Minibinder variants against Fusarium solani gluconokinase

The surface covered by this 70-residue minibinder is made up of several helices, the loops near them and a short stretch of strand, and it mixes nonpolar, polar and charged side chains. It belongs to gluconokinase from the Fusarium solani species complex. All structures and effects on binding described here are computed predictions, with no measurement behind them.

Target sequence: MTVQTIPNKTIFVVSGPAGSGKSTVATYVSQQSVIPYLEGDDFHPPANIAKMGNGIPLTDGDRWDWLVTLRNAATEQLKSSNAVIVTCSSLRRKYRDVFRVVPYHDPTVQLCFIYLKVGEEQLQARVRARGGHYMKETMVRSQLEDLEEPAGDEVDAITFDVQRDPATVCKDVLNRVRTILH

Starting binder sequence: MKITITKVARDDFGDDILILETDDGKTFIAIQKPDGSVKDILRMSDDDDDDINKTFDNLDEFKDYVRENY

The predicted pose of the binder on its target:
């Protein structure tokens, strides 16, 4: 005998490299859909903030604690809302898997990665348009070296090409979020 | 017209993401750069999907524009 559970709670994770527009997309969708927004960088423990402020790279262990904290905060939001949107670069598959623990153990929750795809040339252009320094261009390359784009078997990930203007991207993501929630 | 501005996030470039709300129910999302200029303005309305294709030197100019045009 098989019991099927239909999800009635949703975690949206806006992912992609720094400069892809995660916070803008998350803000827009949160405001238009009236769902809570968690800025993922706000959930770093003080030790991570100190390391990053001193130019010391985070270890996988440093990221696990942060990702678990963020995941648990997102799950807590679902006690008072049917959906939550979080920002998290989650550039590697193993980082995305931290969030996948939730629907694995609770099939009333579904997970959707909103992956903001940006090419190196486009990302470098965004950095230069802001008056970027060589160090920011180096950060772009480092992020892209870490990036493991969602693979075809990651069926919970939806890719949005951010080559278009920010308003068009935000509206396309919003339309998809509305479809998922209905 | 009473205008409320809330800083809700900081993007990857260090720019502030703002929500501007009018007392008659209009809402805008905008980016404010560290030099105070305001750009990339989205009006959040069911009837209007168009951006404001203007950059303002500061928040006060943006507020004045909203009061005069909306």
């Amino acid at each position: 005998m098989t019991v099927q559970t239909i999800p009635n709670k949703t975690i949206f994770v806006v992912s992609g490299p720094a400069g892809s527009g995660k916070s803008t997309v998350a803000t827009y969708v949160s405001q238009q859909s009236v769902i809570p927004y968690l800025e993922g960088d706000d959930f770093h423990p003080p030790a991570n903030i100190a390391k990053m402020g001193n130019g010391i790279p985070l270890t996988d262990g440093d990221r696990w604690d942060w990702l678990v904290t963020l995941r648990n905060a997102a799950t807590e939001q679902l006690k008072s809302s049917n959906a939550v949107i979080v920002t998290c670069s989650s550039l590697r598959r193993k980082y995305r898997d931290v969030f996948r623990v939730v629907p694995y153990h609770d099939p009333t929750v579904q997970l959707c990665f909103i992956y903001l795809k940006v090419g190196e040339e486009q990302l470098q252009a965004r950095v230069r348009a802001r008056g970027g320094h060589y160090m920011k261009e180096t950060m772009v390359r480092s992020q892209l070296e870490d990036l493991e784009e969602p693979a075809g078997d990651e069926v919970d990930a939806i890719t949005f090409d951010v080559q278009r203007d920010p308003a068009t991207v935000c509206k396309d993501v919003l339309n998809r979020v509305r479809t998922i929630l209905h | 017209m009473k205008i409320t501005i809330t800083k809700v996030a900081r993007d990857d470039f260090g720019d502030d993401i703002l929500i501007l709300e009018t007392d008659d129910g209009k809402t805008f999302i905008a980016i404010q750069k560290p030099d105070g200029s305001v750009k990339d303005i989205l009006r959040m309305s069911d009837d209007d999907d168009d951006d404001i294709n203007k950059t303002f030197d500061n928040l006060d100019e943006f507020k004045d524009y909203v009061r005069e045009n909306y």

Each mutant is made from the current lead, meaning the best design so far, and compared with it. Changes are always in the binder, and the starting design is the first lead.

F13G comes out behind the starting design in the prediction. The change strips an aromatic ring from a binder loop and leaves a more flexible backbone. Neither design settles into a reliable position on the target, so the difference cannot be traced to particular contacts. F13 stays.

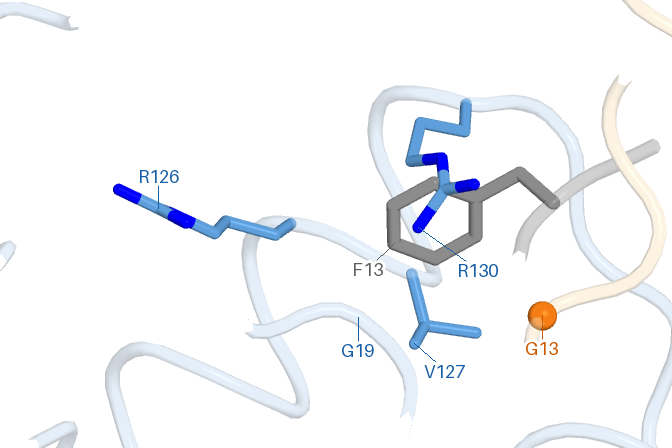
F13G with target residues G19, R126, V127 and R130, showing the old side chain in gray, the new one in orange and the target's residues in blue. The close-ups each come from a single predicted structure, whose polar contacts are dashed; the text counts only contacts that most of the models share.

I29Y, in the binder's third strand, is predicted to diminish binding. A branched aliphatic side chain gives way to a larger ring with a polar hydroxyl. The binder's placement is uncertain with either residue, which leaves no contacts to explain the result, and I29 is kept.

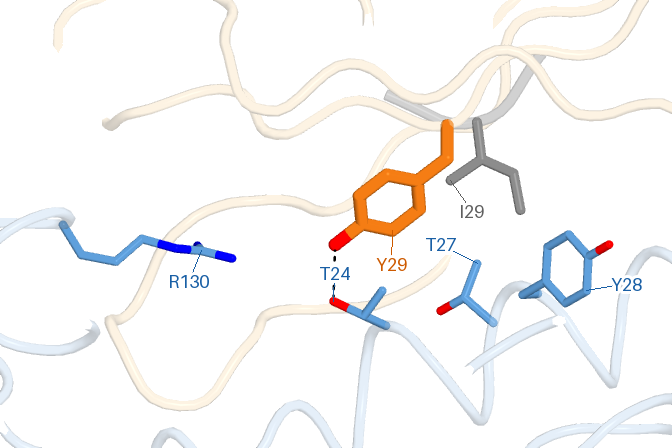
I29Y shown with target residues T24, T27, Y28 and R130.

D49V, in the sixth strand, comes out far ahead in the prediction. With aspartate the binder has no dependable placement, whereas with valine it docks, and V49 rests against target Y28, A167 and K171. An aromatic ring, a methyl group and the hydrocarbon stem of a lysine make a largely nonpolar patch. Valine probably suits it because it can be buried there without the cost of stripping water from a carboxylate. This mutant becomes the current lead.

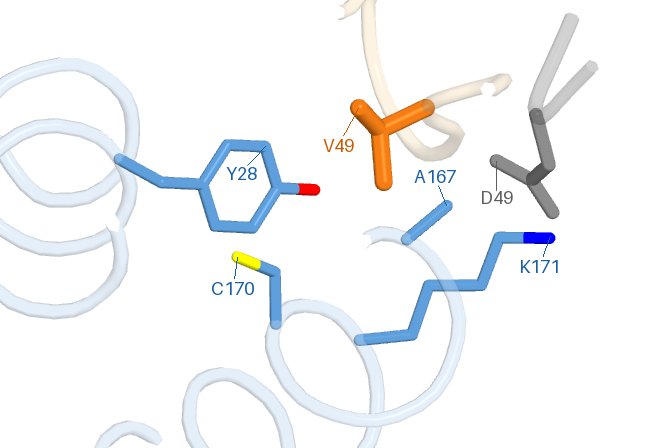
D49V among target residues Y28, A167, C170 and K171.

L42R, in the fifth strand, is predicted to diminish binding sharply. In the lead, L42 lies against target P166 and A167, while with arginine the binder as a whole can no longer be placed with confidence. A long, charged side chain is likely a poor match for these two small nonpolar residues, whose side chains offer it no polar partner. The lead keeps L42.

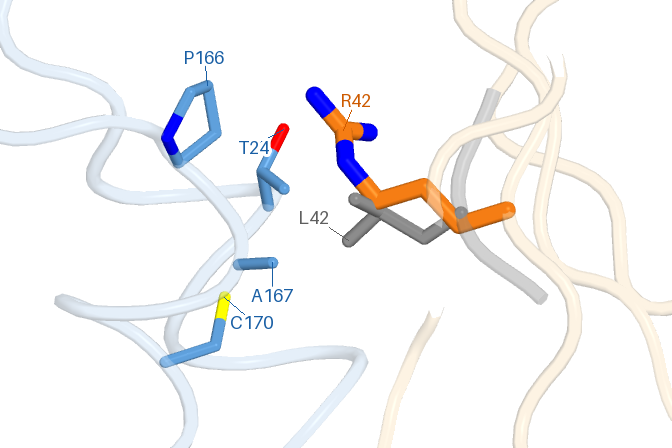
L42R beside target residues T24, P166, A167 and C170.

K33T, in the third strand, gives a large predicted boost to binding. The lysine only grazes target R130 and G131, and the threonine only grazes R130, so the main differences lie elsewhere. Binder F13 gains contact with target V140, binder D15 forms a salt bridge with target K136, and binder I31 settles against target R130, while binder M44 leaves target Q31. Threonine favors strand structure, and removing a positive charge near the target's arginine may let this side of the binder sit closer. K33T is carried forward with D49V.

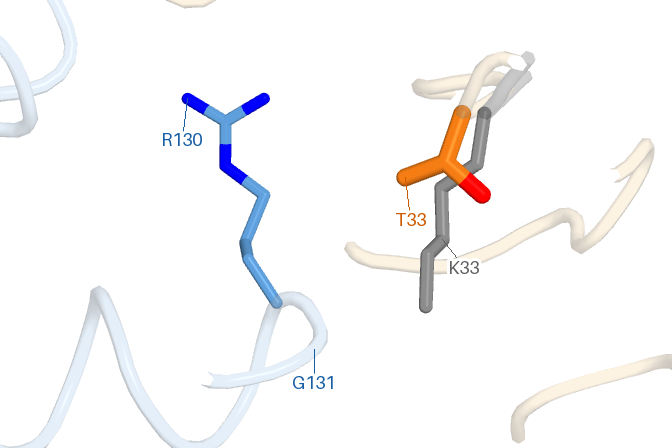
K33T near target residues R130 and G131.

With D48L, in the sixth strand, the design falls far behind in the prediction. D48 forms a salt bridge with target K171, which leucine hardly reaches. Binder F13 also shifts, leaving target A18, K136 and M139 and meeting M135 instead. The lost charge pair is a likely cause, so replacing an acid with a nonpolar residue can have opposite effects at neighboring positions. D48 is retained.

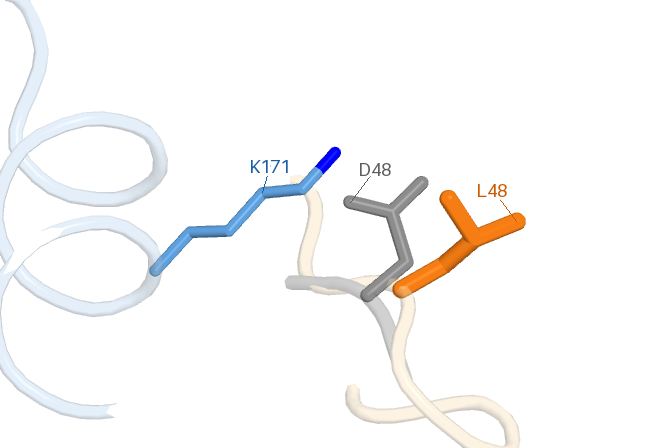
D48L next to target residue K171.

T27R, in the third strand, is predicted to boost binding. The binder's threonine has no consistent contact with the target, but arginine reaches target Q31 and Q32 and hydrogen bonds to both. Its length and several donor groups appear well suited to these glutamines. Binder M44 also regains target Q31, although the bridge from binder D15 to target K136 and the packing of binder K39 against target R130 are lost. The current lead is now D49V+K33T+T27R.

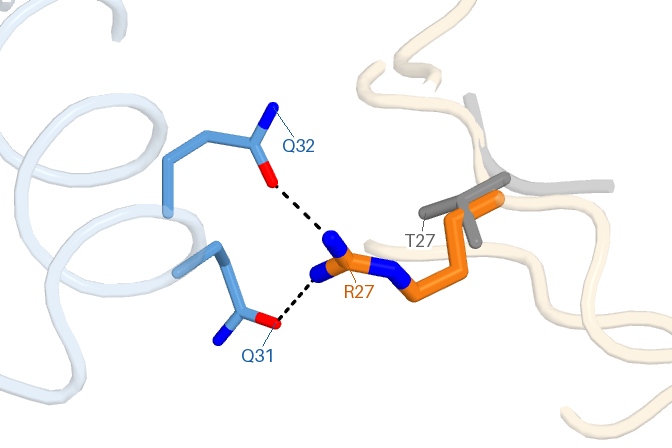
The binder's T27R change with target residues Q31 and Q32.

D50V, in the sixth strand, leaves predicted binding about the same. Both aspartate and valine make only glancing contact with target A167. Unlike its neighbor at position 49, this valine seems to have little target surface to cover, and the change is not adopted.

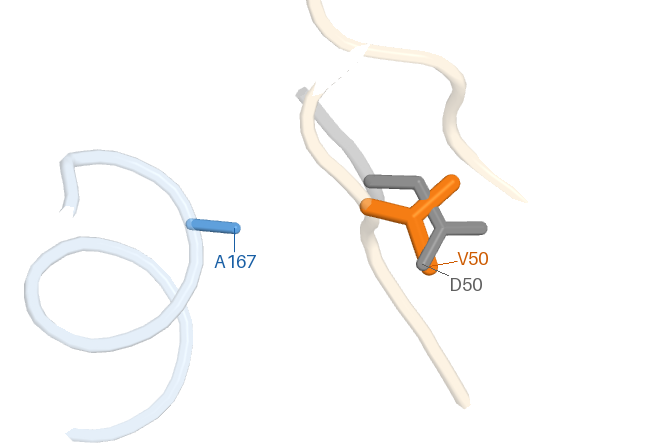
D50V near target residue A167.

D15Y, in the second strand, comes out behind in the prediction. The aspartate forms a salt bridge with target R130, whereas tyrosine lies against that arginine and hydrogen bonds to its backbone. Meanwhile binder F13 trades target A18, K136 and M139 for M135. The tyrosine's new contacts apparently do not make up for the lost charge pair and the shifted phenylalanine, so D15 stays.

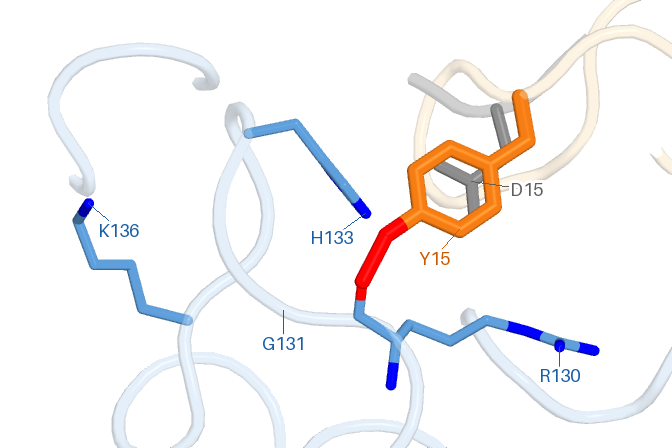
D15Y with target residues R130, G131, H133 and K136.

L42F puts the design far behind the current lead in the prediction. Leucine contacts target P166 and A167, while phenylalanine contacts target T24 and P166. Binder D51 also loses both its packing against target A167 and its hydrogen bond to that residue's backbone. Taken with L42R, this suggests that size and shape matter here as well as nonpolar character, since either larger residue does far worse. Leucine remains.

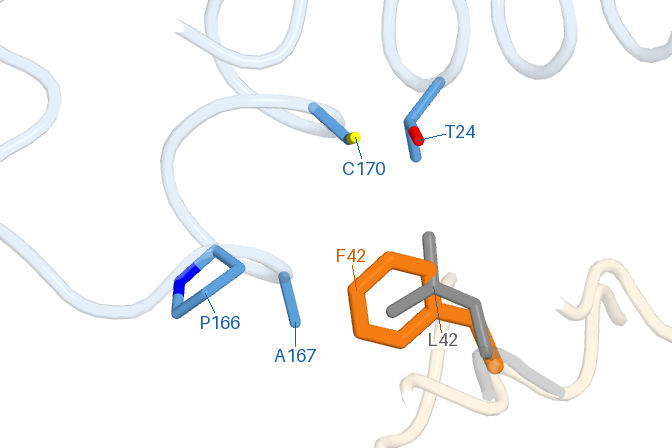
L42F among target residues T24, P166, A167 and C170.

R10K, in the first strand, comes out about level in the prediction. Either side chain only brushes target S23 and E39. The swap preserves the positive charge at a position with little direct contact, which probably accounts for the lack of effect. The lead keeps R10.

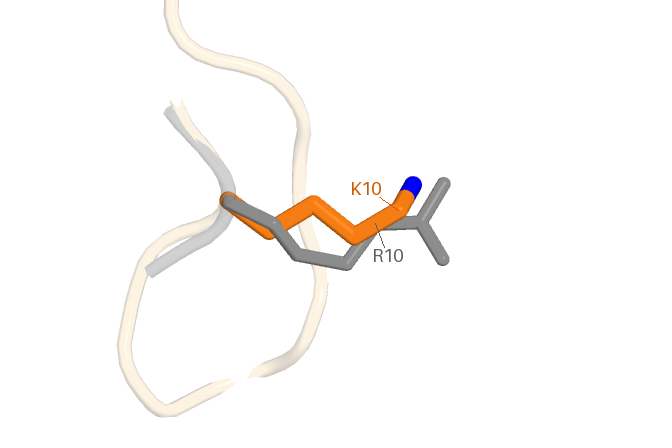
R10K on the binder, with no target residue close enough to be drawn.

R27L is predicted to diminish binding. The arginine's hydrogen bonds to target Q31 and Q32 disappear, and leucine makes only marginal contact with Q31. Threonine at this position seems too short to reach the glutamines, and leucine's side chain cannot hydrogen bond, so both comparisons point to a need for reach combined with a polar tip. R27 stays.

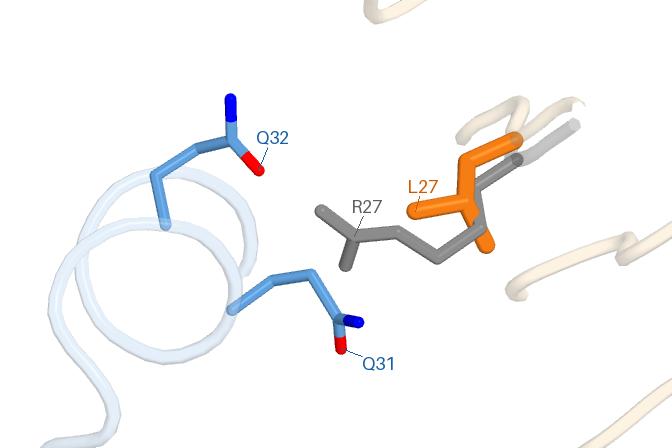
R27L facing target residues Q31 and Q32.

For D51K, in the sixth strand, predicted binding drops steeply. D51 sits against target A167 and hydrogen bonds to its backbone, despite lying near the like charge of target D165. Lysine might be expected to pair with that acid, yet it scarcely contacts either residue. Elsewhere, binder F13 loses target K136 and M139, binder D12 moves away from target E39, and binder D46 gains a backbone hydrogen bond to target Q32. Aspartate can accept a hydrogen bond from a backbone amide and lysine cannot, which plausibly outweighs the nearby repulsion. D51 is kept.

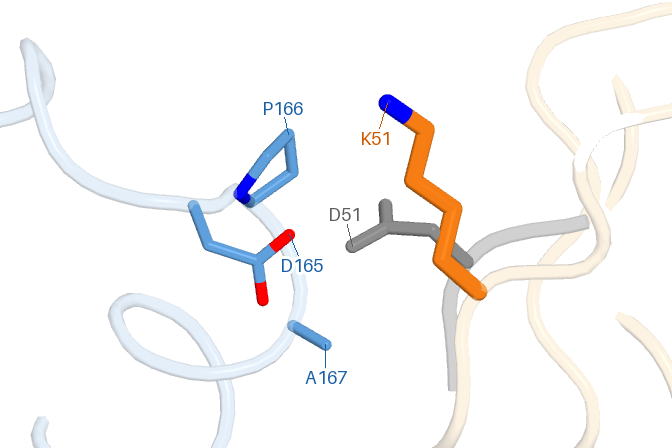
D51K beside target residues D165, P166 and A167.

K39I, in the fourth strand, makes little difference to predicted binding. Lysine skims target A129 and R130, and isoleucine makes fuller contact with R130. Binder D15 regains its salt bridge with target K136, but binder I31 loses its hold on target R130. One isoleucine may simply be standing in for another against the same arginine, and the lead is unchanged.

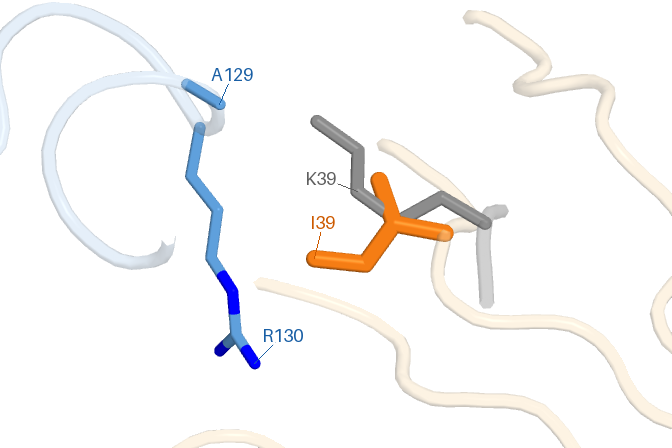
K39I with target residues A129 and R130.

D12A, in a binder loop, finishes roughly even with the lead in the prediction. D12 contacts target A18 and forms a salt bridge with target K22, but it also lies close to the target's acidic E39 and D41. Alanine has only faint contact with target A18, D41 and M139. Elsewhere, binder V8 meets target T27 and binder D15 pairs with target K136. The attraction and repulsion removed together may roughly cancel. D12 remains.

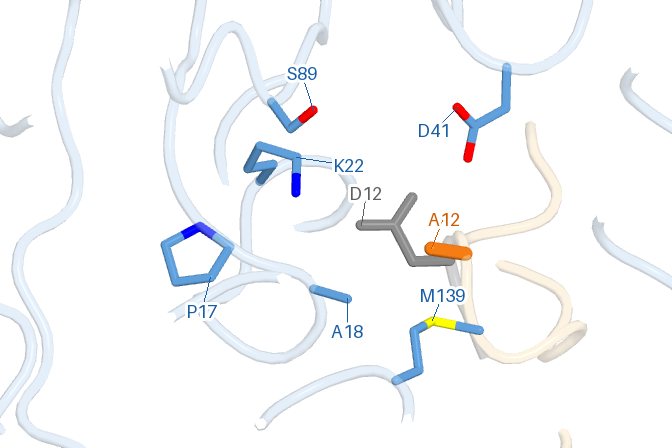
D12A among target residues P17, A18, K22, D41, S89 and M139.

A9H, in the first strand, comes out behind in the prediction. Histidine rests against target Y37 and E39, just as alanine does. Binder D15 gains the salt bridge with target K136, and binder D12 is no longer close to the like charge of target E39. These contacts do not explain the loss, though the bulkier ring may be harder to accommodate. The change is dropped.

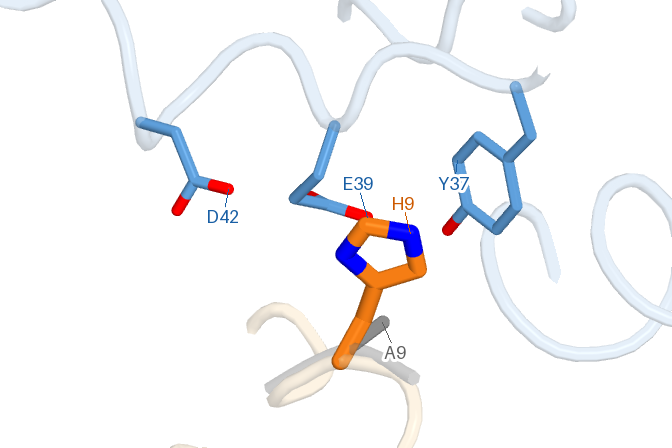
A9H with target residues Y37, E39 and D42.

With A9S, predicted binding is essentially unchanged. Serine keeps alanine's packing against target Y37 and forms hydrogen bonds to both Y37 and target E39. Those bonds may only repay the cost of taking a hydroxyl out of water. Alongside A9H, this suggests that small size matters more than polarity here, and the lead retains alanine.

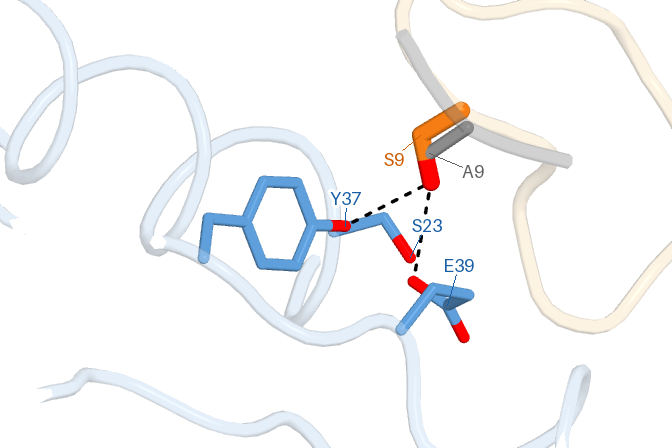
A9S with target residues S23, Y37 and E39.

D46G, in a binder loop, neither boosts nor diminishes predicted binding to any clear degree. The aspartate sits at the fringe of target Q32 and R178. Glycine makes a backbone hydrogen bond to Q32, but binder S45 loses its own backbone bond to that residue, and binder M44 leaves target Q31. The contacts appear to be reshuffled without net gain, so D46 stays.

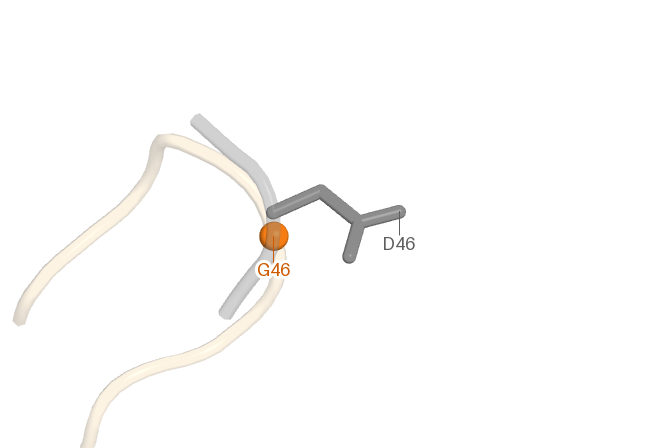
D46G on the binder, with no target residue near enough to appear.

The best design overall is D49V+K33T+T27R. It comes out far ahead of the starting design in the prediction, and its interface is modelled with confidence.

Final binder sequence: MKITITKVARDDFGDDILILETDDGKRFIAIQTPDGSVKDILRMSDDDVDDINKTFDNLDEFKDYVRENY

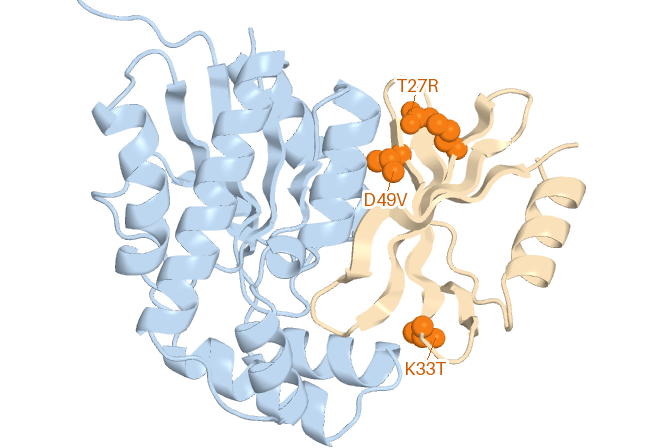
The whole final complex, with the target in pale blue, the binder in pale orange and the side chains changed by D49V+K33T+T27R as orange spheres.

Against this target, the predictions favor aliphatic side chains of moderate size on the patch around target Y28, P166 and A167, with valine at binder position 49 and leucine at 42. They favor acids beside that patch, with binder D48 pairing with target K171 and binder D51 bonding to the backbone of target A167. Target Q31 and Q32 are best served by a long hydrogen bond donor, arginine, at binder position 27. Around target R130, the favored arrangement has threonine at binder position 33 and aspartate at 15. Binder D11 and D40 also pair with that arginine, though neither is tested by a change.

The predictions also favor keeping binder I29 against target T27 and Y28, a small residue at binder position 9, and binder F13 among target A18, G19, V127, K136, M139 and V140. Several mutants that fall behind disturb that phenylalanine from elsewhere, so its contacts are worth checking after any change. Binder positions 10, 12, 39, 46 and 50 each tolerate the one substitution tried, without predicted gain. The choices to avoid on the binder are aspartate at 49, lysine at 33, larger residues at 9, 29 or 42, and loss of the ring at 13, the arginine at 27 or the acids at 15, 48 and 51.